Design review of an antibody Fv against a bacterial glyoxalase

The target is a bacterial glyoxalase: MTTESRFGLDRIGQIAINVKDLERATAFYRDALGMRPLFQAPRLAFFDCGGIRLMLSPPEKPEFDHPGSILYYKVDDIKAAHTALRGRGVPFEGEPHVVAQLPAHDLWMAFCRDSEGNLLALMSEVRRAA

The starting Fv, numbered sequentially along each of its heavy and light chains: VH: QITLKESGPTLVKPTQTLTLTCTVSGFSLTSFGVHWIRQPPGKALEWLGVIFYDDIKIYNAAFMSRLTITKDNSKNQVVLTMNNMDPVDTATYYCARDDSFSVYLDYWGQGTLVTVSS VL: DIQMTQSPSSLSASVGDRVTITCKASQDIYINLAWYQQKPGKAPKLLIYDADTRFTGVPDRFSGSGYGTDFTFTISSLQPEDIATYFCQQYWNFPLTFGQGTKLEIK

A model of the two together, with the target as the first chain:
Amino acid sequence: MTTESRFGLDRIGQIAINVKDLERATAFYRDALGMRPLFQAPRLAFFDCGGIRLMLSPPEKPEFDHPGSILYYKVDDIKAAHTALRGRGVPFEGEPHVVAQLPAHDLWMAFCRDSEGNLLALMSEVRRAA
Amino acid sequence: QITLKESGPTLVKPTQTLTLTCTVSGFSLTSFGVHWIRQPPGKALEWLGVIFYDDIKIYNAAFMSRLTITKDNSKNQVVLTMNNMDPVDTATYYCARDDSFSVYLDYWGQGTLVTVSS
Amino acid sequence: DIQMTQSPSSLSASVGDRVTITCKASQDIYINLAWYQQKPGKAPKLLIYDADTRFTGVPDRFSGSGYGTDFTFTISSLQPEDIATYFCQQYWNFPLTFGQGTKLEIK
């Protein structure tokens, strides 16, 4: 039997997020973003985001202190999520808005920042009214 | 069925080295971490350390100078080595598994009593 | 190290009673607290994790609550087979640390 196929990376095991102040960032991800904390190790804090482990980490070296990827967090009701997170002190760059119109739905996004200044986004796929 | 079983000597003399083996079944050491915990008679449980699926180890600082945890994934064995045993180290020793994602201990071995005396 | 202080150290209750055990952490551990049951001569068994979530197969009479530093474990209606020592354990920071235990007896 042969199942030869091209090798490819197909699963994210963990995502590292650069933080300047671990204690402040831990509080933000726990209390403002509402993420489930997993545990803390020396100079690291870990969170569960939908079964993917997020690691908050100060840069190991100055050259690692660079802009990271922007994470887009899926939400069911982006307007309700925006209101709730703003109420918890999450600074948004603007209101939820449509960024793409697809055949069955509109893609909505809203951009915000964490306590460390990292850019992140909410995203939602919303069916259009007929 | 997930099981862990501790084995090794039940009597050790002061200054000797203790070696305990945890044999696991029903899960892979390449996917889960295994922790060592002890319980002195009539006292609280004490966490000793962990070896994670990727061989990263964390030890309790109180024991770090004399404690080593190793494993053999193909034999389903995790080994605790503790040097320079003292009568205060008399305890029941347990191995336990974490849930692979966090570090609470979902399955425990039945434990083995180790007595340290002359 | 995070110290876990458990109360009471022992208690006696009758079958059918509500039993409450508390656990206090020396610093904020959020929801990262587990409860274990240990019967005489047996290994500990996980009952509750994440402060309030029952582990698979654990009866409904066992529950937990709490956040931060103050945690409560409850048996809503004590059964004869619940004679055991109960431990809390924090798993936010290493080393993992346990409460000293509460020995539960039936009157």

All structures and effects on binding described here are a prediction model's estimates, presumably reasonable but not measured.

The first mutant, heavy V103P, is predicted to bind worse than the starting design. The valine, in CDR-H3, rests against target F39, whereas the proline mutant cannot be placed on the target with confidence. Proline restricts the backbone and may distort the loop.

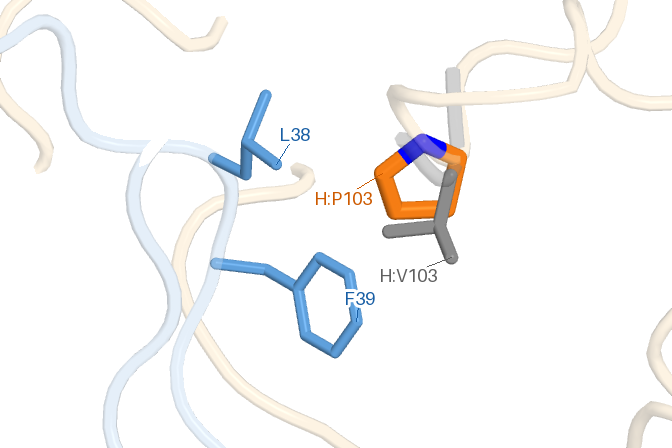
Heavy V103P near target L38 and F39, with the old side chain in gray, the new one in orange and target residues in blue. Here and below, any dashes link polar atoms that lie close in one sampled model; some don't hold up in repeat predictions, and the text doesn't count them.

Heavy Y104D, also in CDR-H3, lowers predicted affinity. The tyrosine only grazes target R36, and although aspartate could in principle pair with that arginine, no reliable binding geometry emerges. So slight a contact does not explain the loss.

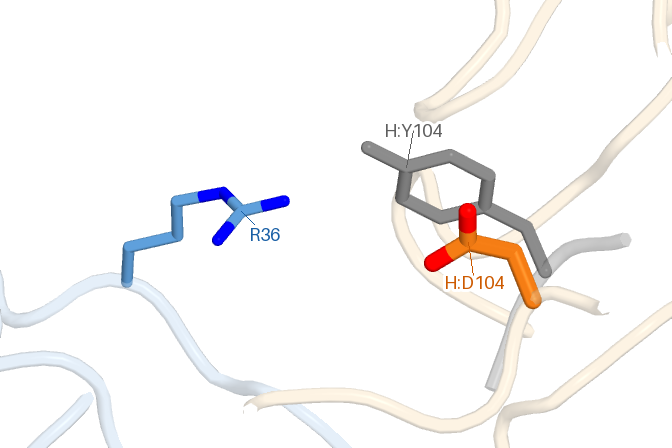
Heavy Y104D beside target R36.

With light N32Q, in CDR-L1, the modelled interface deteriorates. The asparagine hydrogen-bonds to the backbone of target L38, while the mutant's placement is uncertain. Glutamine keeps the amide but may present it in the wrong position for that bond.

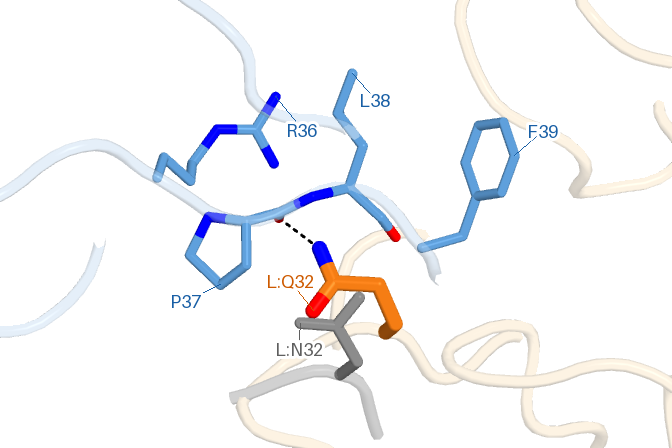
Light N32Q with target R36, P37, L38 and F39.

Heavy S100D is expected to hurt binding. This CDR-H3 serine brushes target R53, and the aspartate version yields no dependable complex in which to look for a salt bridge. A nearby opposite charge is apparently not enough here.

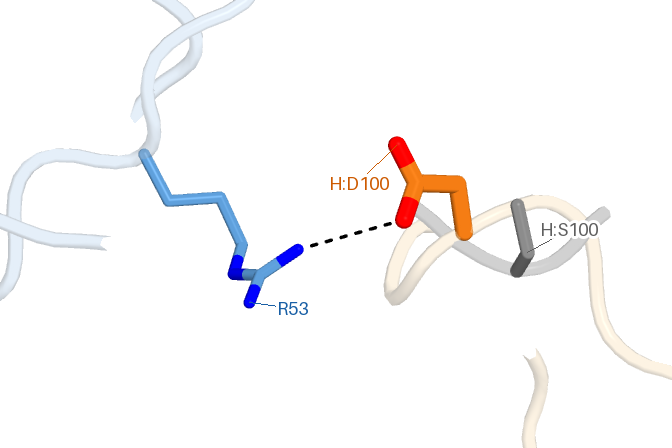
Heavy S100D next to target R53.

Predicted binding is reduced by heavy S102E. The serine, in CDR-H3, lies against target L38 and hydrogen-bonds to its backbone. With glutamate the model finds no convincing arrangement, perhaps because a larger side chain does not fit so near the target strand.

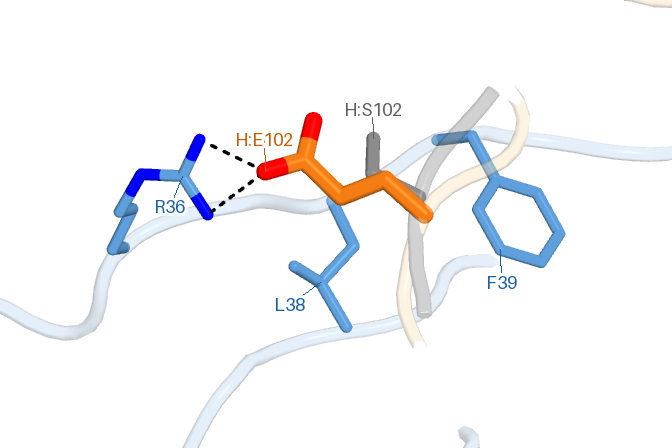
Heavy S102E with target R36, L38 and F39.

Light W92Y, in CDR-L3, is predicted to bind better and becomes the best design so far. Tyrosine gives up the tryptophan's contact with target T26 but still sits against P37, F39 and Q40, and keeps the hydrogen bonding to Q40, including a backbone-to-backbone link. Elsewhere, light I31 now meets target R36, and light N32 gains hydrogen bonds to target R36 and the P37 backbone, while heavy S102 loses its bond to target L38. The smaller ring may let CDR-L1 settle closer.

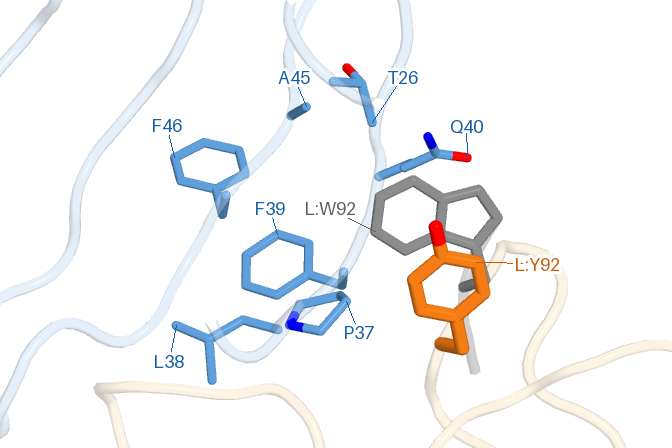
Light W92Y among target T26, P37, L38, F39 and Q40.

Made on that design, light D50F has far lower predicted affinity. The CDR-L2 aspartate forms a salt bridge with target R36, which phenylalanine cannot make, and the mutant has no trustworthy placement. The charge pair seems to be an important anchor.

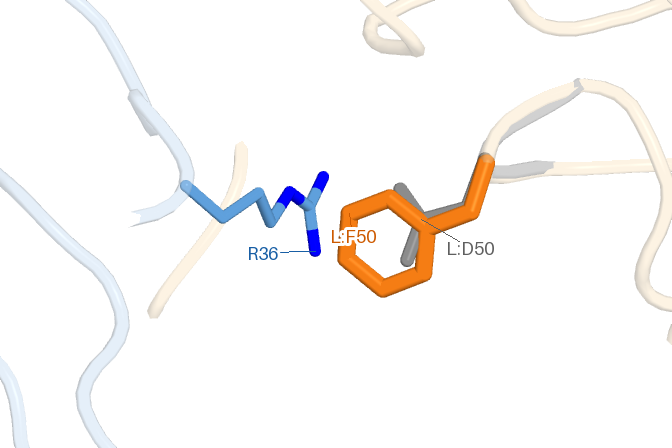
Light D50F, laid onto the earlier design's pose, beside target R36.

The modelled interface deteriorates sharply with heavy F101E. This CDR-H3 phenylalanine nestles among target L38, D48, G51, I52 and R53, and its backbone hydrogen-bonds to R53. The glutamate mutant is not confidently positioned; it probably forfeits the ring's packing while bringing a negative charge near target D48.

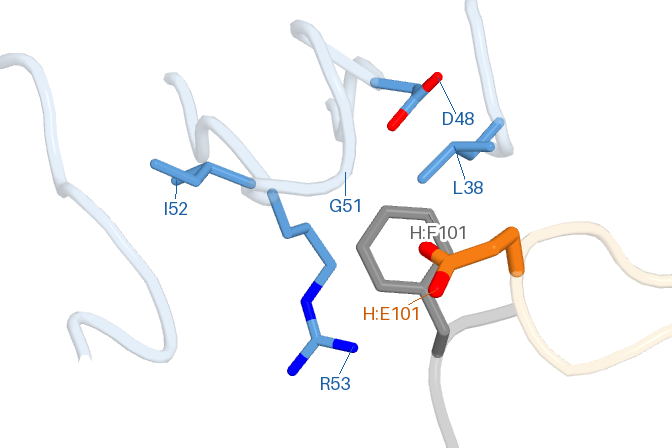
Heavy F101E among target L38, D48, G51, I52 and R53.

Light Y30T, in CDR-L1, is predicted to bind worse. The tyrosine lies across target R30 and P37 and hydrogen-bonds to R30. Threonine retains only the P37 contact, and light Y92 also stops packing against target Q40. The short side chain seems unable to reach the helix that carries target R30.

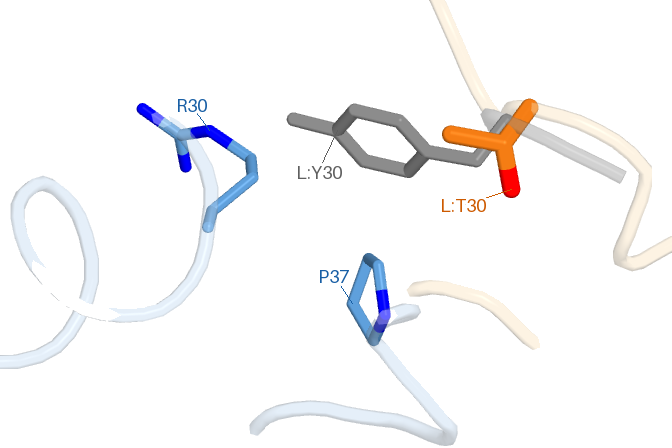
Light Y30T with target R30 and P37.

Light F94H is expected to hurt binding badly. The phenylalanine, in CDR-L3, leans on target F39, and with histidine the model settles on no clear complex. A smaller, more polar ring is probably a poor partner for that hydrophobic side chain.

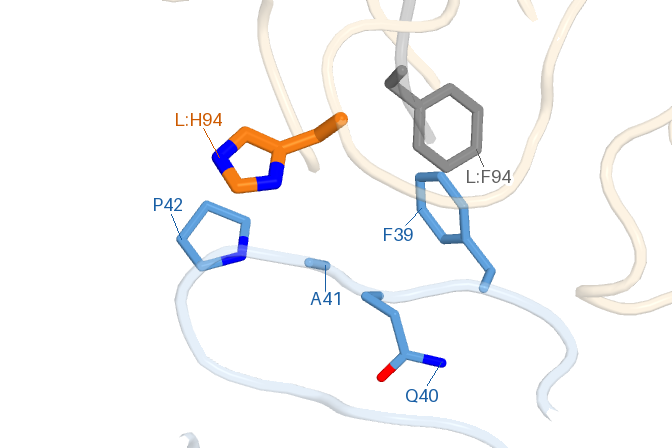
Light F94H near target F39, Q40, A41 and P42.

Light Y92T leaves predicted binding about unchanged, and tyrosine stays. Threonine loses the ring's packing against target P37, F39 and Q40 and its side-chain hydrogen bond to Q40, while light Y30 loses its bond to target R30. The backbone-to-backbone bond with target Q40 survives, which suggests that the main chain matters more here than the ring.

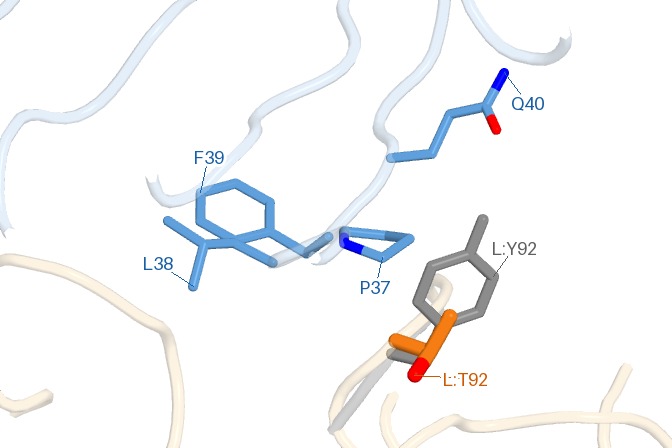
Light Y92T with target P37, L38, F39 and Q40.

With light I31E, in CDR-L1, predicted affinity is far higher, and the edit joins light W92Y in the best design so far. Isoleucine merely rests against target R36; glutamate keeps that contact and adds a salt bridge. Light N32 gives up its hydrogen bond to the arginine, and both it and light Y92 gain packing against target L38. The likely benefit is that target R36 now has acidic partners in both light E31 and light D50.

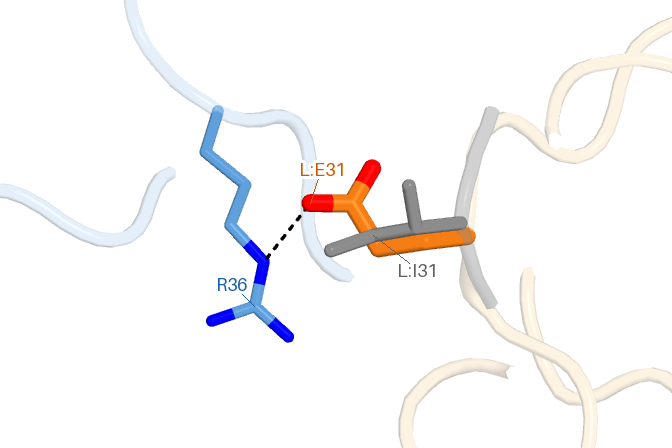
Light I31E beside target R36.

On this background, light N32R makes little difference to predicted binding and is not kept. Like asparagine, arginine hydrogen-bonds to the backbone of target P37 and L38 and lies against L38. Heavy S102 gains contact with target L38, and light Y92 with target P37. However, the new positive charge sits close to target R36, which may cancel those gains.

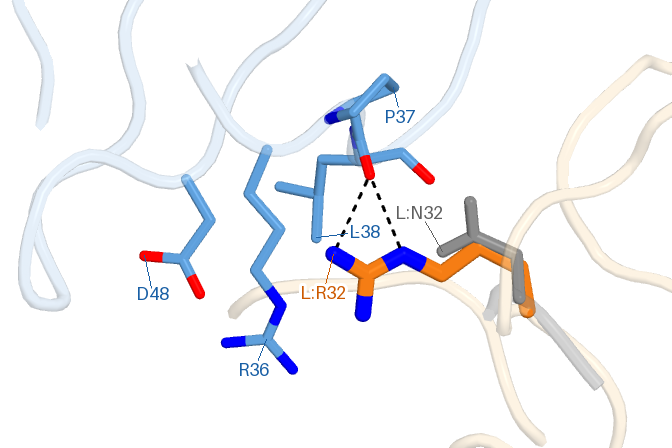
Light N32R with target R36, P37, L38 and D48.

Light N32M is predicted to bind far worse. Methionine still touches target L38, but the hydrogen bonds to the backbone of P37 and L38 disappear. Since the long arginine is tolerated and glutamine was not on the starting design, this position appears to need a well-placed hydrogen-bond donor more than a particular size.

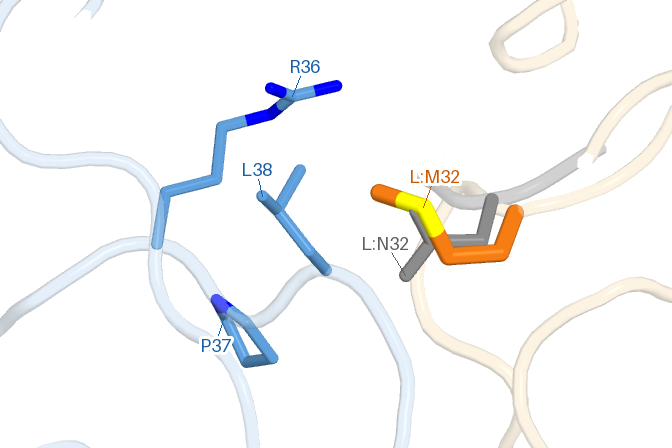
Light N32M with target R36, P37 and L38.

Heavy F101L reduces predicted binding. Leucine preserves the backbone hydrogen bond to target R53 and the contacts with L38, D48, G51 and R53, but no longer reaches I52. It remains hydrophobic, yet seems to fill this site less completely than the aromatic ring.

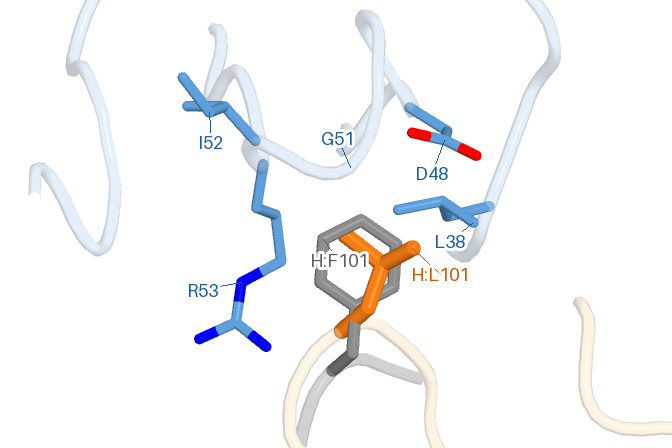
Heavy F101L among target L38, D48, G51, I52 and R53.

With heavy S102I, the modelled interface deteriorates greatly. In the best design so far the serine only skims target L38 and F39, and the isoleucine mutant cannot be reliably placed. Those faint contacts do not account for the drop, though together with the glutamate result it suggests there is little room here.

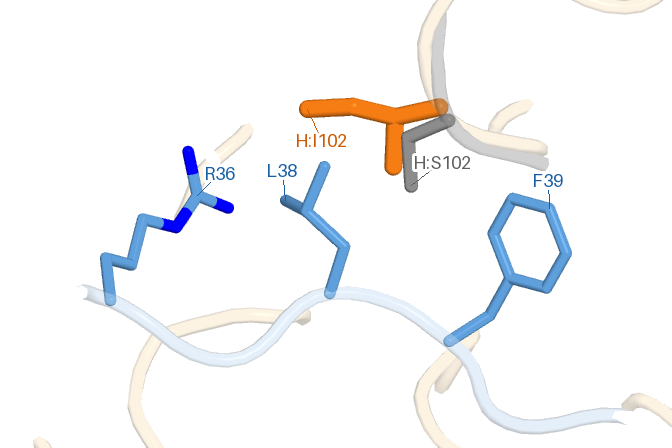
Heavy S102I near target R36, L38 and F39.

The best design overall is light W92Y + light I31E. It is predicted to bind far better than the start, with moderate confidence in the modelled interface. Its sequence is: VH: QITLKESGPTLVKPTQTLTLTCTVSGFSLTSFGVHWIRQPPGKALEWLGVIFYDDIKIYNAAFMSRLTITKDNSKNQVVLTMNNMDPVDTATYYCARDDSFSVYLDYWGQGTLVTVSS VL: DIQMTQSPSSLSASVGDRVTITCKASQDIYENLAWYQQKPGKAPKLLIYDADTRFTGVPDRFSGSGYGTDFTFTISSLQPEDIATYFCQQYYNFPLTFGQGTKLEIK

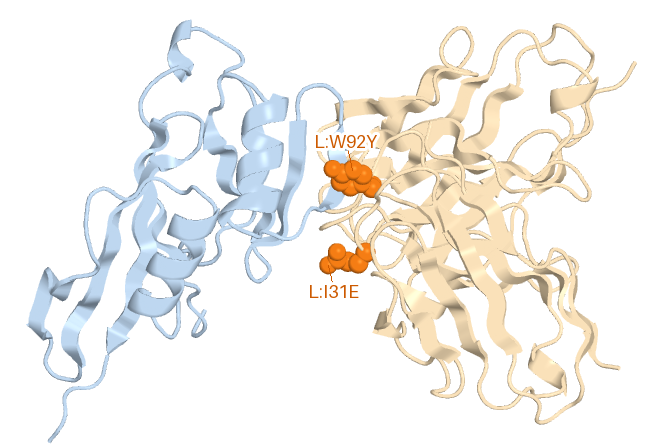
The whole final complex, with the target in pale blue, the binder in pale orange and the side chains from light W92Y + light I31E as orange spheres.

The predictions favor a binder that follows the target from R36 to Q40 and also covers the patch formed by L38, D48, G51, I52 and R53. That patch prefers phenylalanine at heavy 101 to leucine or glutamate. Target R36 is best met by acidic side chains at light 31 and light 50, and target F39 by the hydrophobic heavy V103 and light F94. Light Y30 supplies the reach to target R30. The target backbone is held by a suitably placed donor at light 32, asparagine or arginine, and by the main chain of light 92, where tyrosine is favored over tryptophan and threonine does about as well as tyrosine.

The predictions argue against glutamine or methionine at light 32, a polar ring at light 94, larger side chains at heavy 102 and proline at heavy 103. They also discourage adding an acid simply because a target arginine is near: the acidic edits at heavy 100, 101, 102 and 104 all lower predicted affinity, whereas the one that raises it, at light 31, forms a modelled salt bridge while keeping the existing packing.